The target is a bacterial ABM domain-containing protein, or possibly one domain of it. Its binding site is a mostly helical surface bordered by loops.

Target sequence: MVPFARHRNACNRFAIEPQSPDDKLGLSARSKGDPVHAVLITFQSSVGLDQLDEPFAAYARGLRDVPGLVSKTWIRDQATFGGFHLFVGRAEADSYLSSQMVADLTANRAFSDFEIRHFEVLERQSL

The binder is a nanobody of 112 residues, starting from this sequence: EVQLVESGGGLVQAGGSLRLSCVASGITISNNWMAWYRQPPGNERDWVATIIGSYTSYADSVKGRFTVSRDNAKNTLYLQMNSLEPEDTATYYCWDLDDNIWGQGTLVTVSS

This is the structural model for those sequences.
């Protein structure tokens, strides 16, 4: 009997601990010339979380195609929803914010009181 | 009057195909967040598919067999259902998230 294939170990090899600030943020593959850029988007929703679970998951799957998006963390406080986004640079964030995805989001009548704030990530000071 | 009307359901043998339509009137759905749900007999309503802009998402049980799309000129959402299985038997509902409106449903019965 041939022993089990241990290619599962290859998956664990990709979970390498960060060795630099960029590694700790998962940014080691990005261009080093541009500052990492963060965007906080928040809005109110008249549709509750129970009904938003799958639509938000679908929206998040669409985000996989957004150039330069490093991560998005969905956030919520009562009827306030939103996301904290990390981009490889400001240009990529601006491109996303000008996209049809965001236009459809902000035009959605179930959502209101959008706030969009831009931040530069303090990479050296971040864990 | 604002409404969503599903059609295209019916009886089909396993392995067959159906295309469901959801026609909107009184509202425009071209850029709305839209979804299909289904309710199997005696069971809870389950998510089937979502379309947001050009992005689509599917329940694991229907991936590769079902396709959601829309025709903005006809103000219509579609669900193409291929390789149907008896477990797909349900009443199918169209949902407009933006307006929080549901259709009345269309029954799909898949026989062995």
């Amino acid at each position: 009997m041939v022993p089990f294939a241990r290619h599962r170990n290859a998956c664990n090899r990709f979970a390498i601990e960060p060795q630099s600030p960029d590694d700790k943020l998962g940014l080691s593959a990005r261009s080093k010339g541009d500052p990492v850029h963060a965007v906080l988007i928040t809005f109110q929703s008249s549709v509750g979380l129970d009904q938003l679970d799958e639509p938000f998951a679908a929206y998040a799957r669409g985000l996989r195609d957004v150039p330069g998006l490093v991560s998005k963390t969905w956030i919520r406080d009562q009827a306030t929803f939103g996301g904290f986004h990390l981009f490889v640079g400001r240009a990529e964030a601006d491109s996303y914010l000008s996209s049809q995805m965001v236009a459809d989001l902000t035009a959605n009548r179930a959502f209101s009181d959008f706030e969009i704030r831009h931040f530069e990530v303090l990479e050296r000071q971040s864990l | 009057e604002v409404q969503l009307v599903e059609s295209g359901g019916g009886l089909v043998q396993a392995g067959g195909s159906l295309r469901l339509s959801c026609v909107a009137s009184g509202i425009t759905i071209s850029n709305n967040w839209m979804a299909w749900y289904r309710q199997p007999p005696g069971n809870e309503r389950d998510w089937v598919a979502t379309i947001i802009g050009s992005y689509t998402s599917y329940a694991d049980s229907v991936k590769g067999r079902f396709t959601v799309s829309r025709d903005n000129a006809k103000n219509t959402l579609y669900l193409q259902m291929n390789s149907l299985e008896p477990e797909d038997t349900a009443t199918y509902y169209c949902w407009d998230l933006d307006d929080n409106i549901w259709g009345q449903g269309t029954l799909v019965t898949v026989s062995s």

The site comprises a helical stretch within target residues Q51 to D65, further helical residues from Q100 to L105, and the loop residues V47 and N108 to F111. Numbering runs sequentially along each chain and follows no antibody scheme. All structures and binding effects here are model predictions, and experiments might show something different. Each mutant is made from the working design, the best so far, and compared with it.

## Mutant 1: positions 33, 57 and 98

With W33->L, S57->Y and D98->H made together, predicted recognition of the target deteriorates sharply. In CDR1, W33 lies against target P55, F56, Y59, L105 and F111, whereas leucine reaches only P55. Tyrosine at binder position 57 gives up serine's hydrogen bond to target R61, and histidine at 98 loses aspartate's bonds to target N108 and A110, forming a backbone bond with R109 instead. The pose shifts, and no single substitution can be assigned the loss.

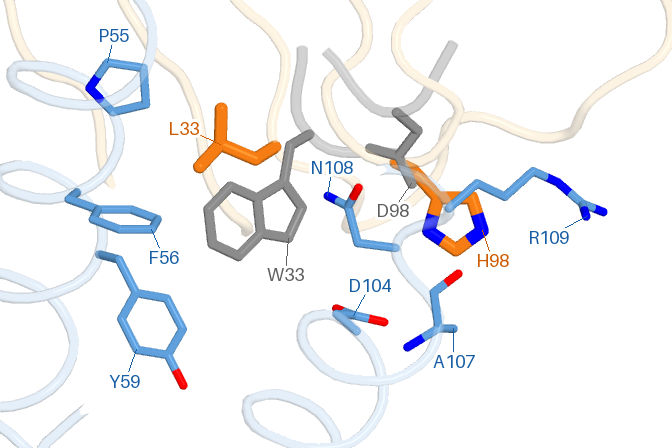
D98->H and W33->L near target P55, F56, Y59, N108 and R109, with old side chains gray, new ones orange and target residues blue. Each close-up shows one of several predicted models, with close polar atoms joined by dashes; the text follows the consensus of the predictions, so the two can differ.

## Mutant 2: position 97

For L97->I, the computed verdict is neutral for binding. This CDR3 residue keeps its contact with target P55 and loses F111, while CDR2 contacts adjust a little. Either aliphatic shape seems acceptable here, and leucine stays.

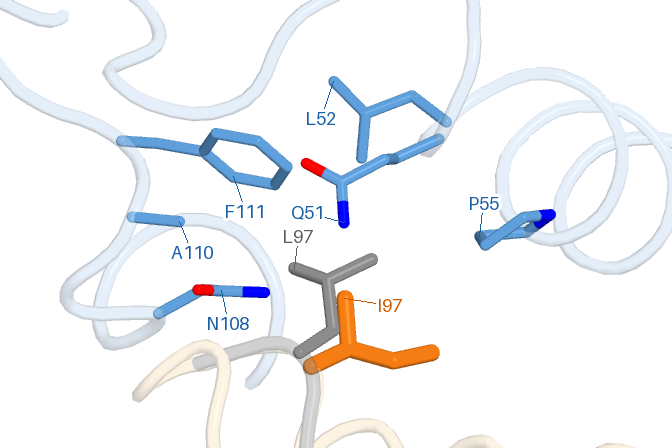
L97->I with target P55 and F111.

## Mutant 3: position 33

W33->R is predicted to impair binding severely. The model finds no reliable placement for this mutant, so its contacts cannot be read. A flexible, charged side chain is presumably a poor replacement for a broad ring on such a hydrophobic patch.

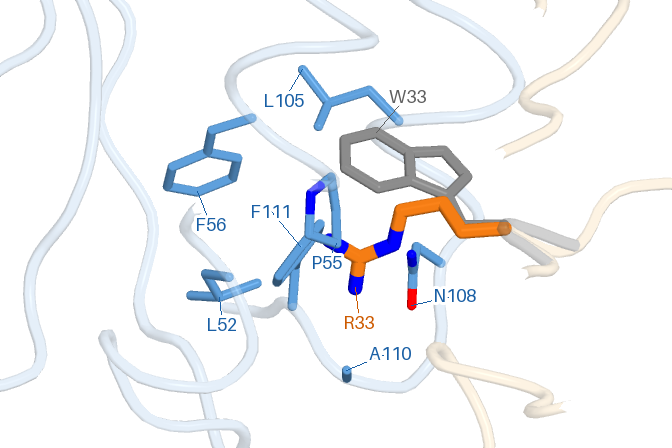
W33->R laid onto the earlier pose, with target P55, F56, L105 and F111.

## Mutant 4: position 55

The Y55->F mutant is a stronger predicted binder than the working design, and replaces it. The CDR2 ring still rests on target G62 but no longer touches M101. Removing a hydroxyl with no evident hydrogen-bond partner may lower the cost of burying the ring, though no added contact accounts for the gain.

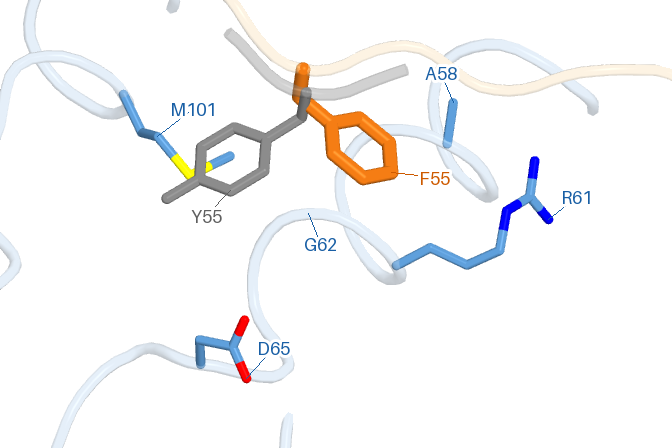
Y55->F with target G62 and M101.

## Mutant 5: position 52

When I52->V is made, modelled recognition improves, and the substitution is carried forward. Isoleucine in this CDR2 position touches target Y59, while valine meets P55 and A58 as well. Binder T50 moves from target A58 to P55, and binder L97 picks up target V47. The shorter side chain may let the binder settle more comfortably against the helix.

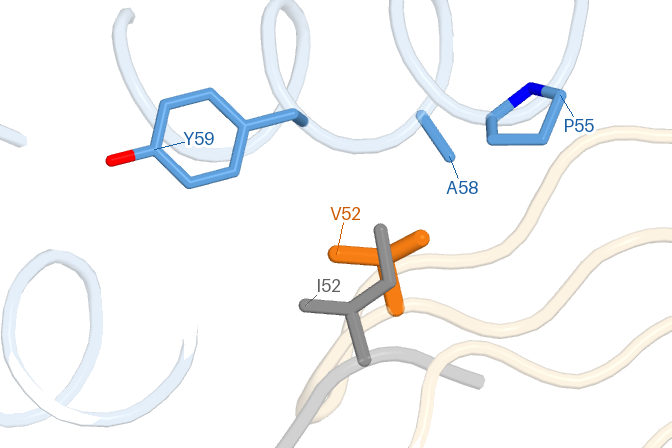
I52->V with target P55, A58 and Y59.

## Mutant 6: position 98

The prediction for D98->N is neutral, so aspartate stays for now. Asparagine preserves both the hydrogen bond to target N108 and the backbone bond with A110, suggesting that shape and polarity matter more than charge at this CDR3 position. Binder N32 loses its hydrogen bond to target R109 at no apparent cost.

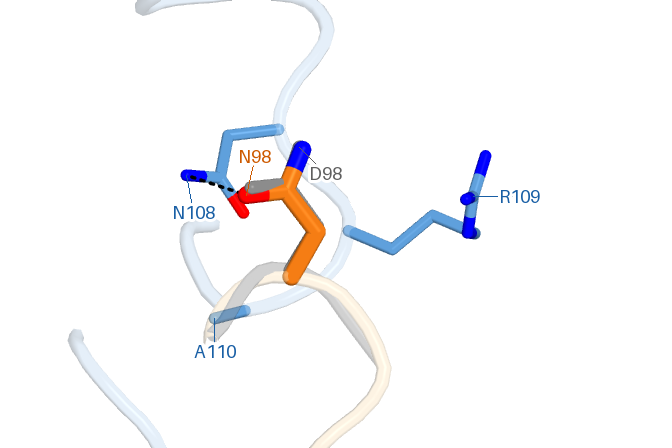
D98->N with target N108, R109 and A110.

## Mutant 7: position 52

V52->W is expected to impair binding badly. Tryptophan keeps target Y59 but leaves P55 and A58, reaching across to L105 and D104 and bonding to the latter's backbone. Despite some new CDR3 contacts, binder N31, W33 and T50 lose their hold on target D104, F56 and P55, respectively. The large ring probably disturbs the fit of its neighbors.

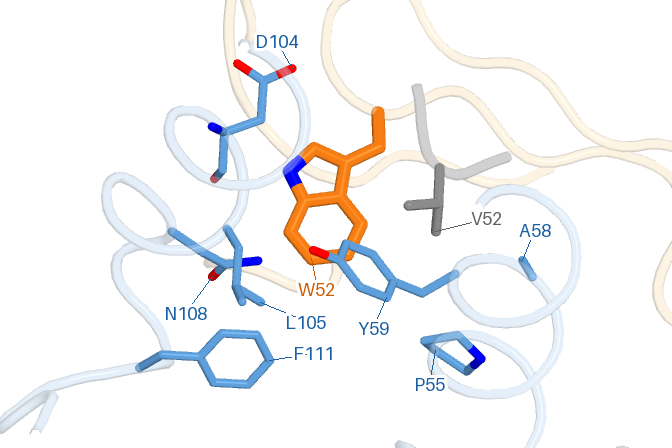
V52->W with target P55, A58, Y59, D104 and L105.

## Mutant 8: position 32

The N32->G mutant is a weaker binder in the model. Asparagine hydrogen-bonds to target R109, while glycine makes no lasting contact, and CDR3 contacts rearrange. Mutant 6 loses the same bond without penalty, so a likelier cause may be that glycine loosens CDR1 immediately beside binder W33.

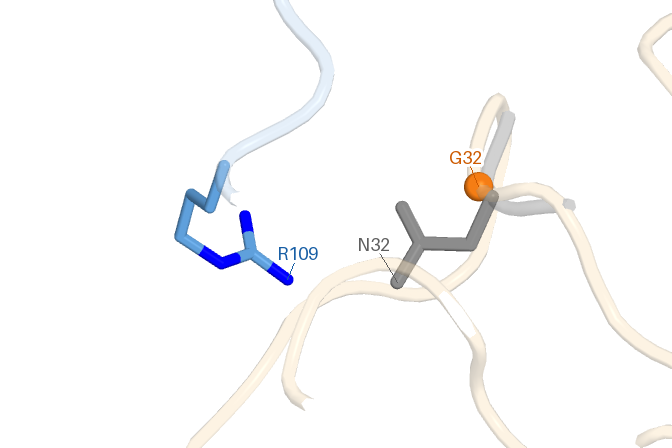
N32->G with target R109.

## Mutant 9: positions 33, 56 and 98

Should W33->L, T56->N and D98->W be combined, predicted recognition falls steeply. They replace the ring on the hydrophobic patch, a threonine that only brushes target A58 and R61, and the aspartate bonded to target N108. No dependable complex emerges, and the effects of the substitutions cannot be separated.

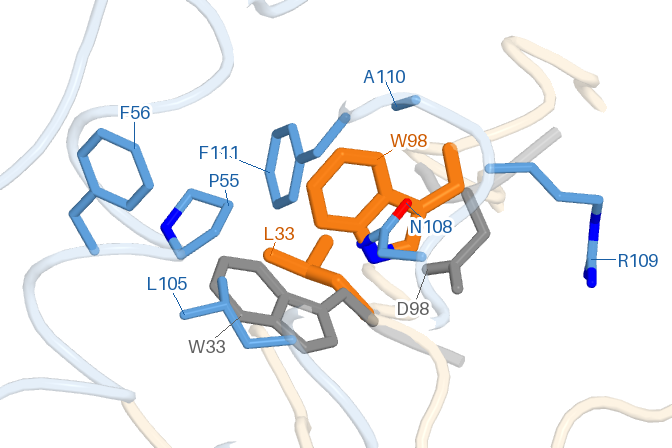
D98->W and W33->L laid onto the earlier pose, with target P55, F56, N108 and F111.

## Mutant 10: position 57

S57->L is judged neutral for predicted binding and is not kept. In the working design, this CDR2 serine now only grazes target E54, A58 and R61. Leucine lies against target E54 and A57, and binder F55 gains target R61, but this extra contact brings no clear benefit.

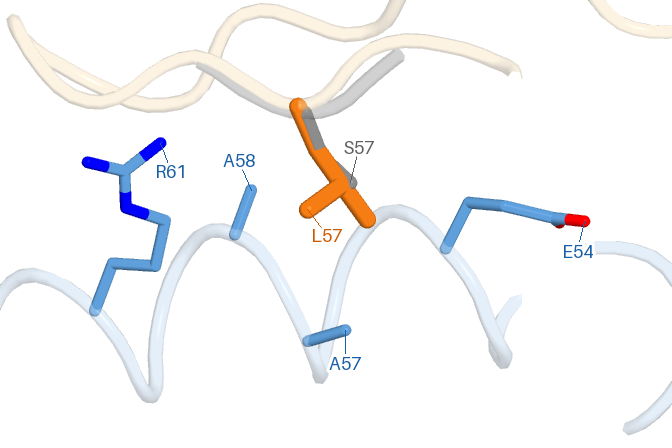
S57->L with target E54, A57, A58 and R61.

## Mutant 11: position 98

D98->F is predicted to weaken binding greatly. Phenylalanine touches target A107 and N108, but the hydrogen bond to N108 and the backbone bond with A110 both disappear, as does the bond from binder N32 to target R109. Since asparagine is tolerated, this target loop appears to suit a compact polar partner better than a bulky ring.

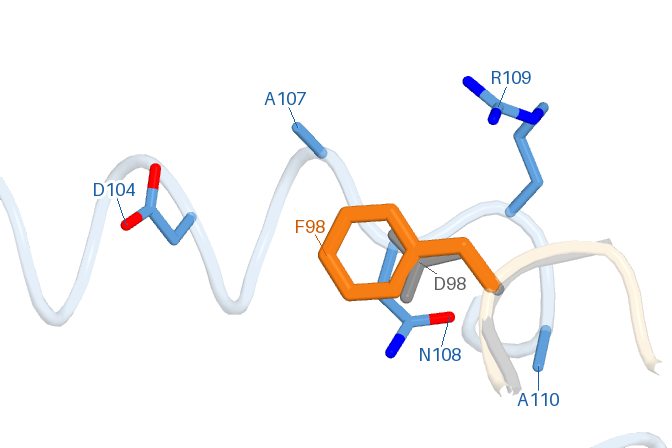
D98->F with target A107, N108, R109 and A110.

## Mutant 12: positions 31, 57 and 98

The mutant carrying N31->H, S57->L and D98->N is a stronger computed binder and becomes the working design. Histidine in CDR1 keeps asparagine's contact with target D104 and adds a hydrogen bond to it. Binder L57 meets target E54 and A57, and binder N98 holds the bonds to target N108 and A110, while N32 loses its bond to R109. The last two substitutions are each neutral alone, which points toward histidine, but it is never tested separately and the gain may need the combination.

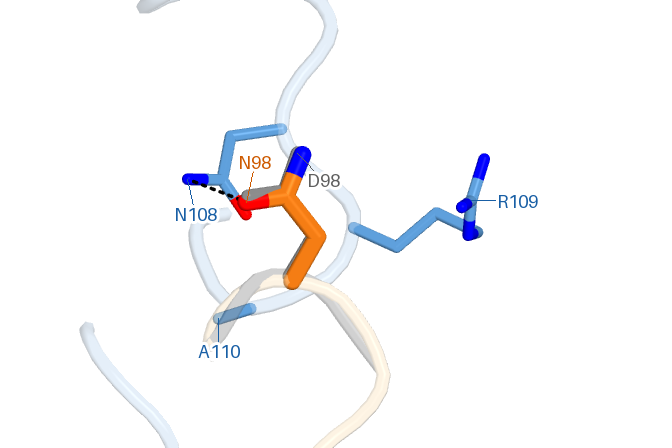
D98->N with target N108, R109 and A110.

## Mutant 13: position 33

With W33->Y, recognition is expected to deteriorate. Tyrosine keeps target F111 but loses P55, F56, Y59 and L105, and binder L57 slips off target A57. Aromatic character alone seems insufficient, probably because it takes tryptophan's larger ring system to span the patch.

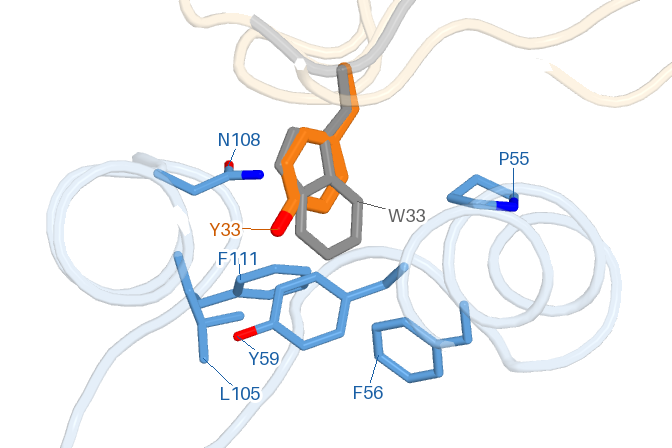
W33->Y with target P55, F56, Y59, L105 and F111.

## Mutant 14: position 32

The modelled verdict on N32->E is neutral, and asparagine remains. Glutamate turns a glancing contact with target R109 into a salt bridge. That arginine already pairs with binder D99, so another acidic partner may add too little to repay the cost of shedding water.

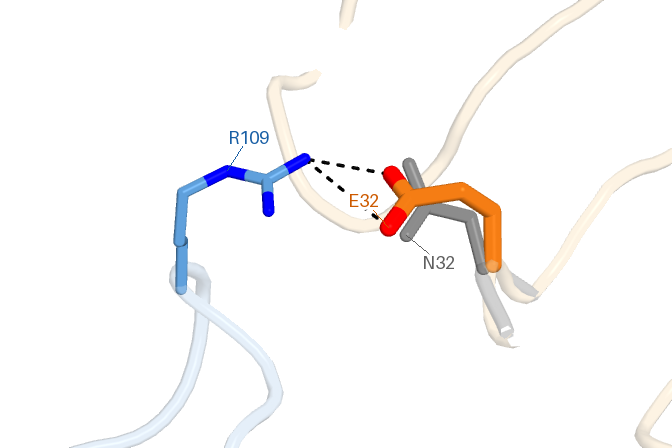
N32->E with target R109.

## Mutant 15: positions 33, 52 and 56

W33->K, V52->P and T56->V together are predicted to impair binding severely. The binder adopts a different pose, with lysine leaving the hydrophobic patch to bond to the backbone of target T106, N108 and F111. Proline sits against target T106 and F114, and valine loses threonine's backbone-mediated bond to target R61. The new contacts evidently do not replace the original fit, though the loss cannot be traced to one substitution.

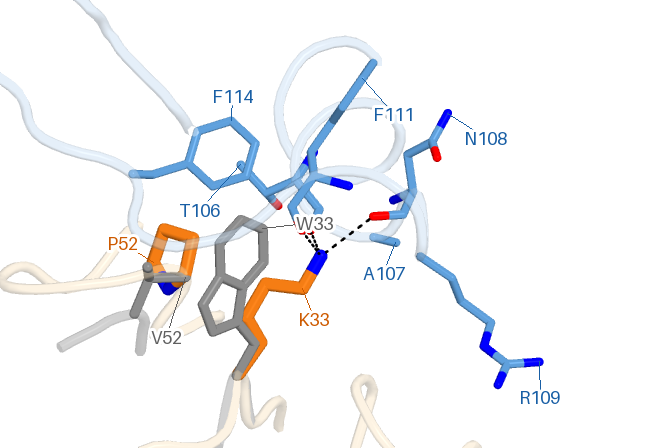
W33->K and V52->P, with the old binder laid onto the new pose, near target T106, N108, F111 and F114.

## Mutant 16: position 99

The D99->E mutant is about equal to the working design in predicted binding, so aspartate stays. Glutamate keeps this CDR3 position's salt bridge to target R109 and also lies along the arginine. Either acid appears able to reach this long, flexible partner.

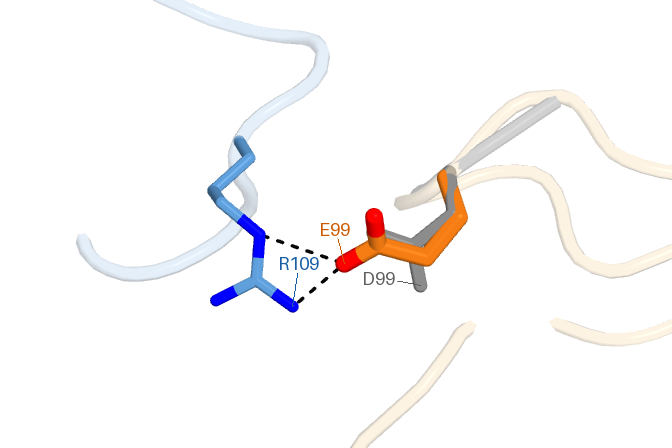
D99->E with target R109.

## Mutant 17: position 52

If V52->I restores the original residue, computed recognition deteriorates. Isoleucine touches the same target residues as valine, P55, A58 and Y59, and binder L57 even gains target A58, so the contacts do not explain the loss. The result does agree with mutants 5 and 7 in suggesting limited room here.

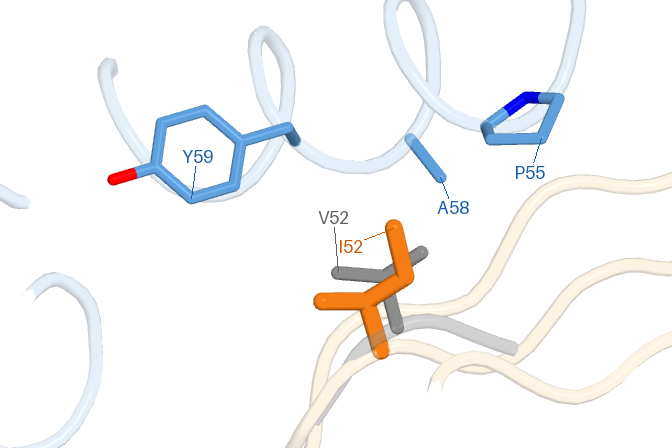
V52->I with target P55, A58 and Y59.

## Mutant 18: position 95

W95->Q is rated destabilizing for the predicted complex. This CDR3 tryptophan covers target V47 and Q51, whereas glutamine only skims Q51. Binder L97 gains contact with target Q51, but apparently cannot make up for the missing nonpolar surface.

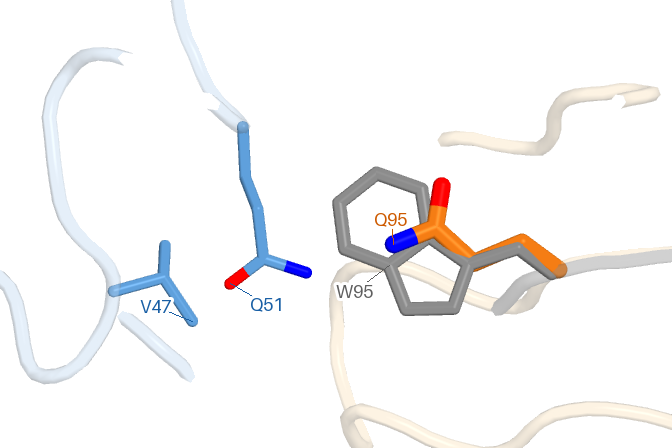
W95->Q with target V47 and Q51.

## Mutant 19: position 57

L57->N is expected to make little difference to binding, and leucine stays. Asparagine trades leucine's contacts with target E54 and A57 for a hydrogen bond to E54 and contact with A58. As in mutant 10, polar and nonpolar side chains seem to serve about equally well.

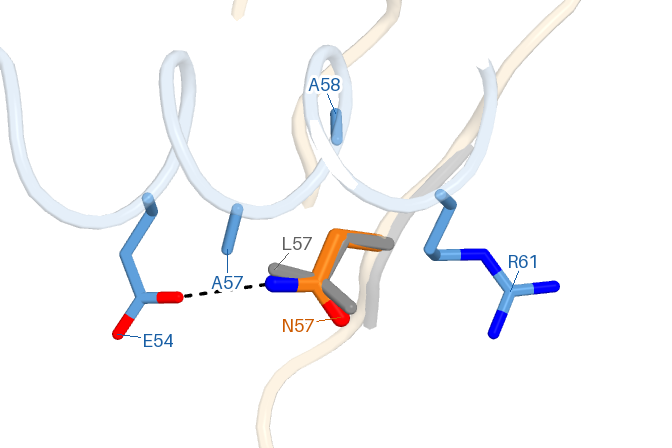
L57->N with target E54, A57 and A58.

## What the target wants

The best design overall is mutant 12, which carries N31->H, I52->V, Y55->F, S57->L and D98->N. Its predicted binding is far better than that of the starting design, and its interface is modelled with confidence.

Final sequence: EVQLVESGGGLVQAGGSLRLSCVASGITISHNWMAWYRQPPGNERDWVATIVGSFTLYADSVKGRFTVSRDNAKNTLYLQMNSLEPEDTATYYCWDLNDNIWGQGTLVTVSS

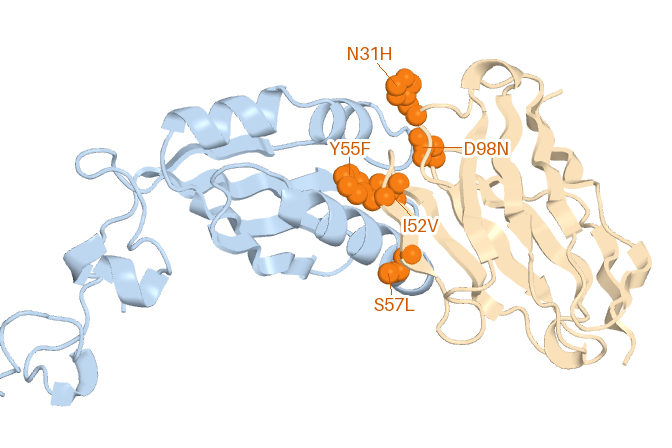
The final complex, with the target pale blue, the binder pale orange and the side chains that differ from the start as orange spheres.

The predictions favor a hydrophobic center built on binder W33, spanning target P55, F56, Y59, L105 and F111. Every mutant that replaces it fares worse, even with tyrosine. Beside it they favor a small valine at binder position 52, phenylalanine over tyrosine at 55 against target G62, and tryptophan at 95 over target V47 and Q51. Leucine or isoleucine serves at binder position 97.

Around that center, the predictions favor specific polar partners. Aspartate or asparagine at binder position 98 maintains the bonds to target N108 and A110, and either acid at 99 pairs with target R109. Histidine at binder position 31 bonds to target D104, although its benefit is seen only in combination. Binder position 57 accepts serine, leucine or asparagine, and 32 accepts asparagine or glutamate.

On the binder, the predictions argue against smaller or charged residues at 33, added bulk at 52, glycine at 32, glutamine at 95 and bulky rings at 98. Extra contacts at 32, 57 or 99 bring no clear predicted gain by themselves, so preserving the central fit appears to matter more than adding interactions around it.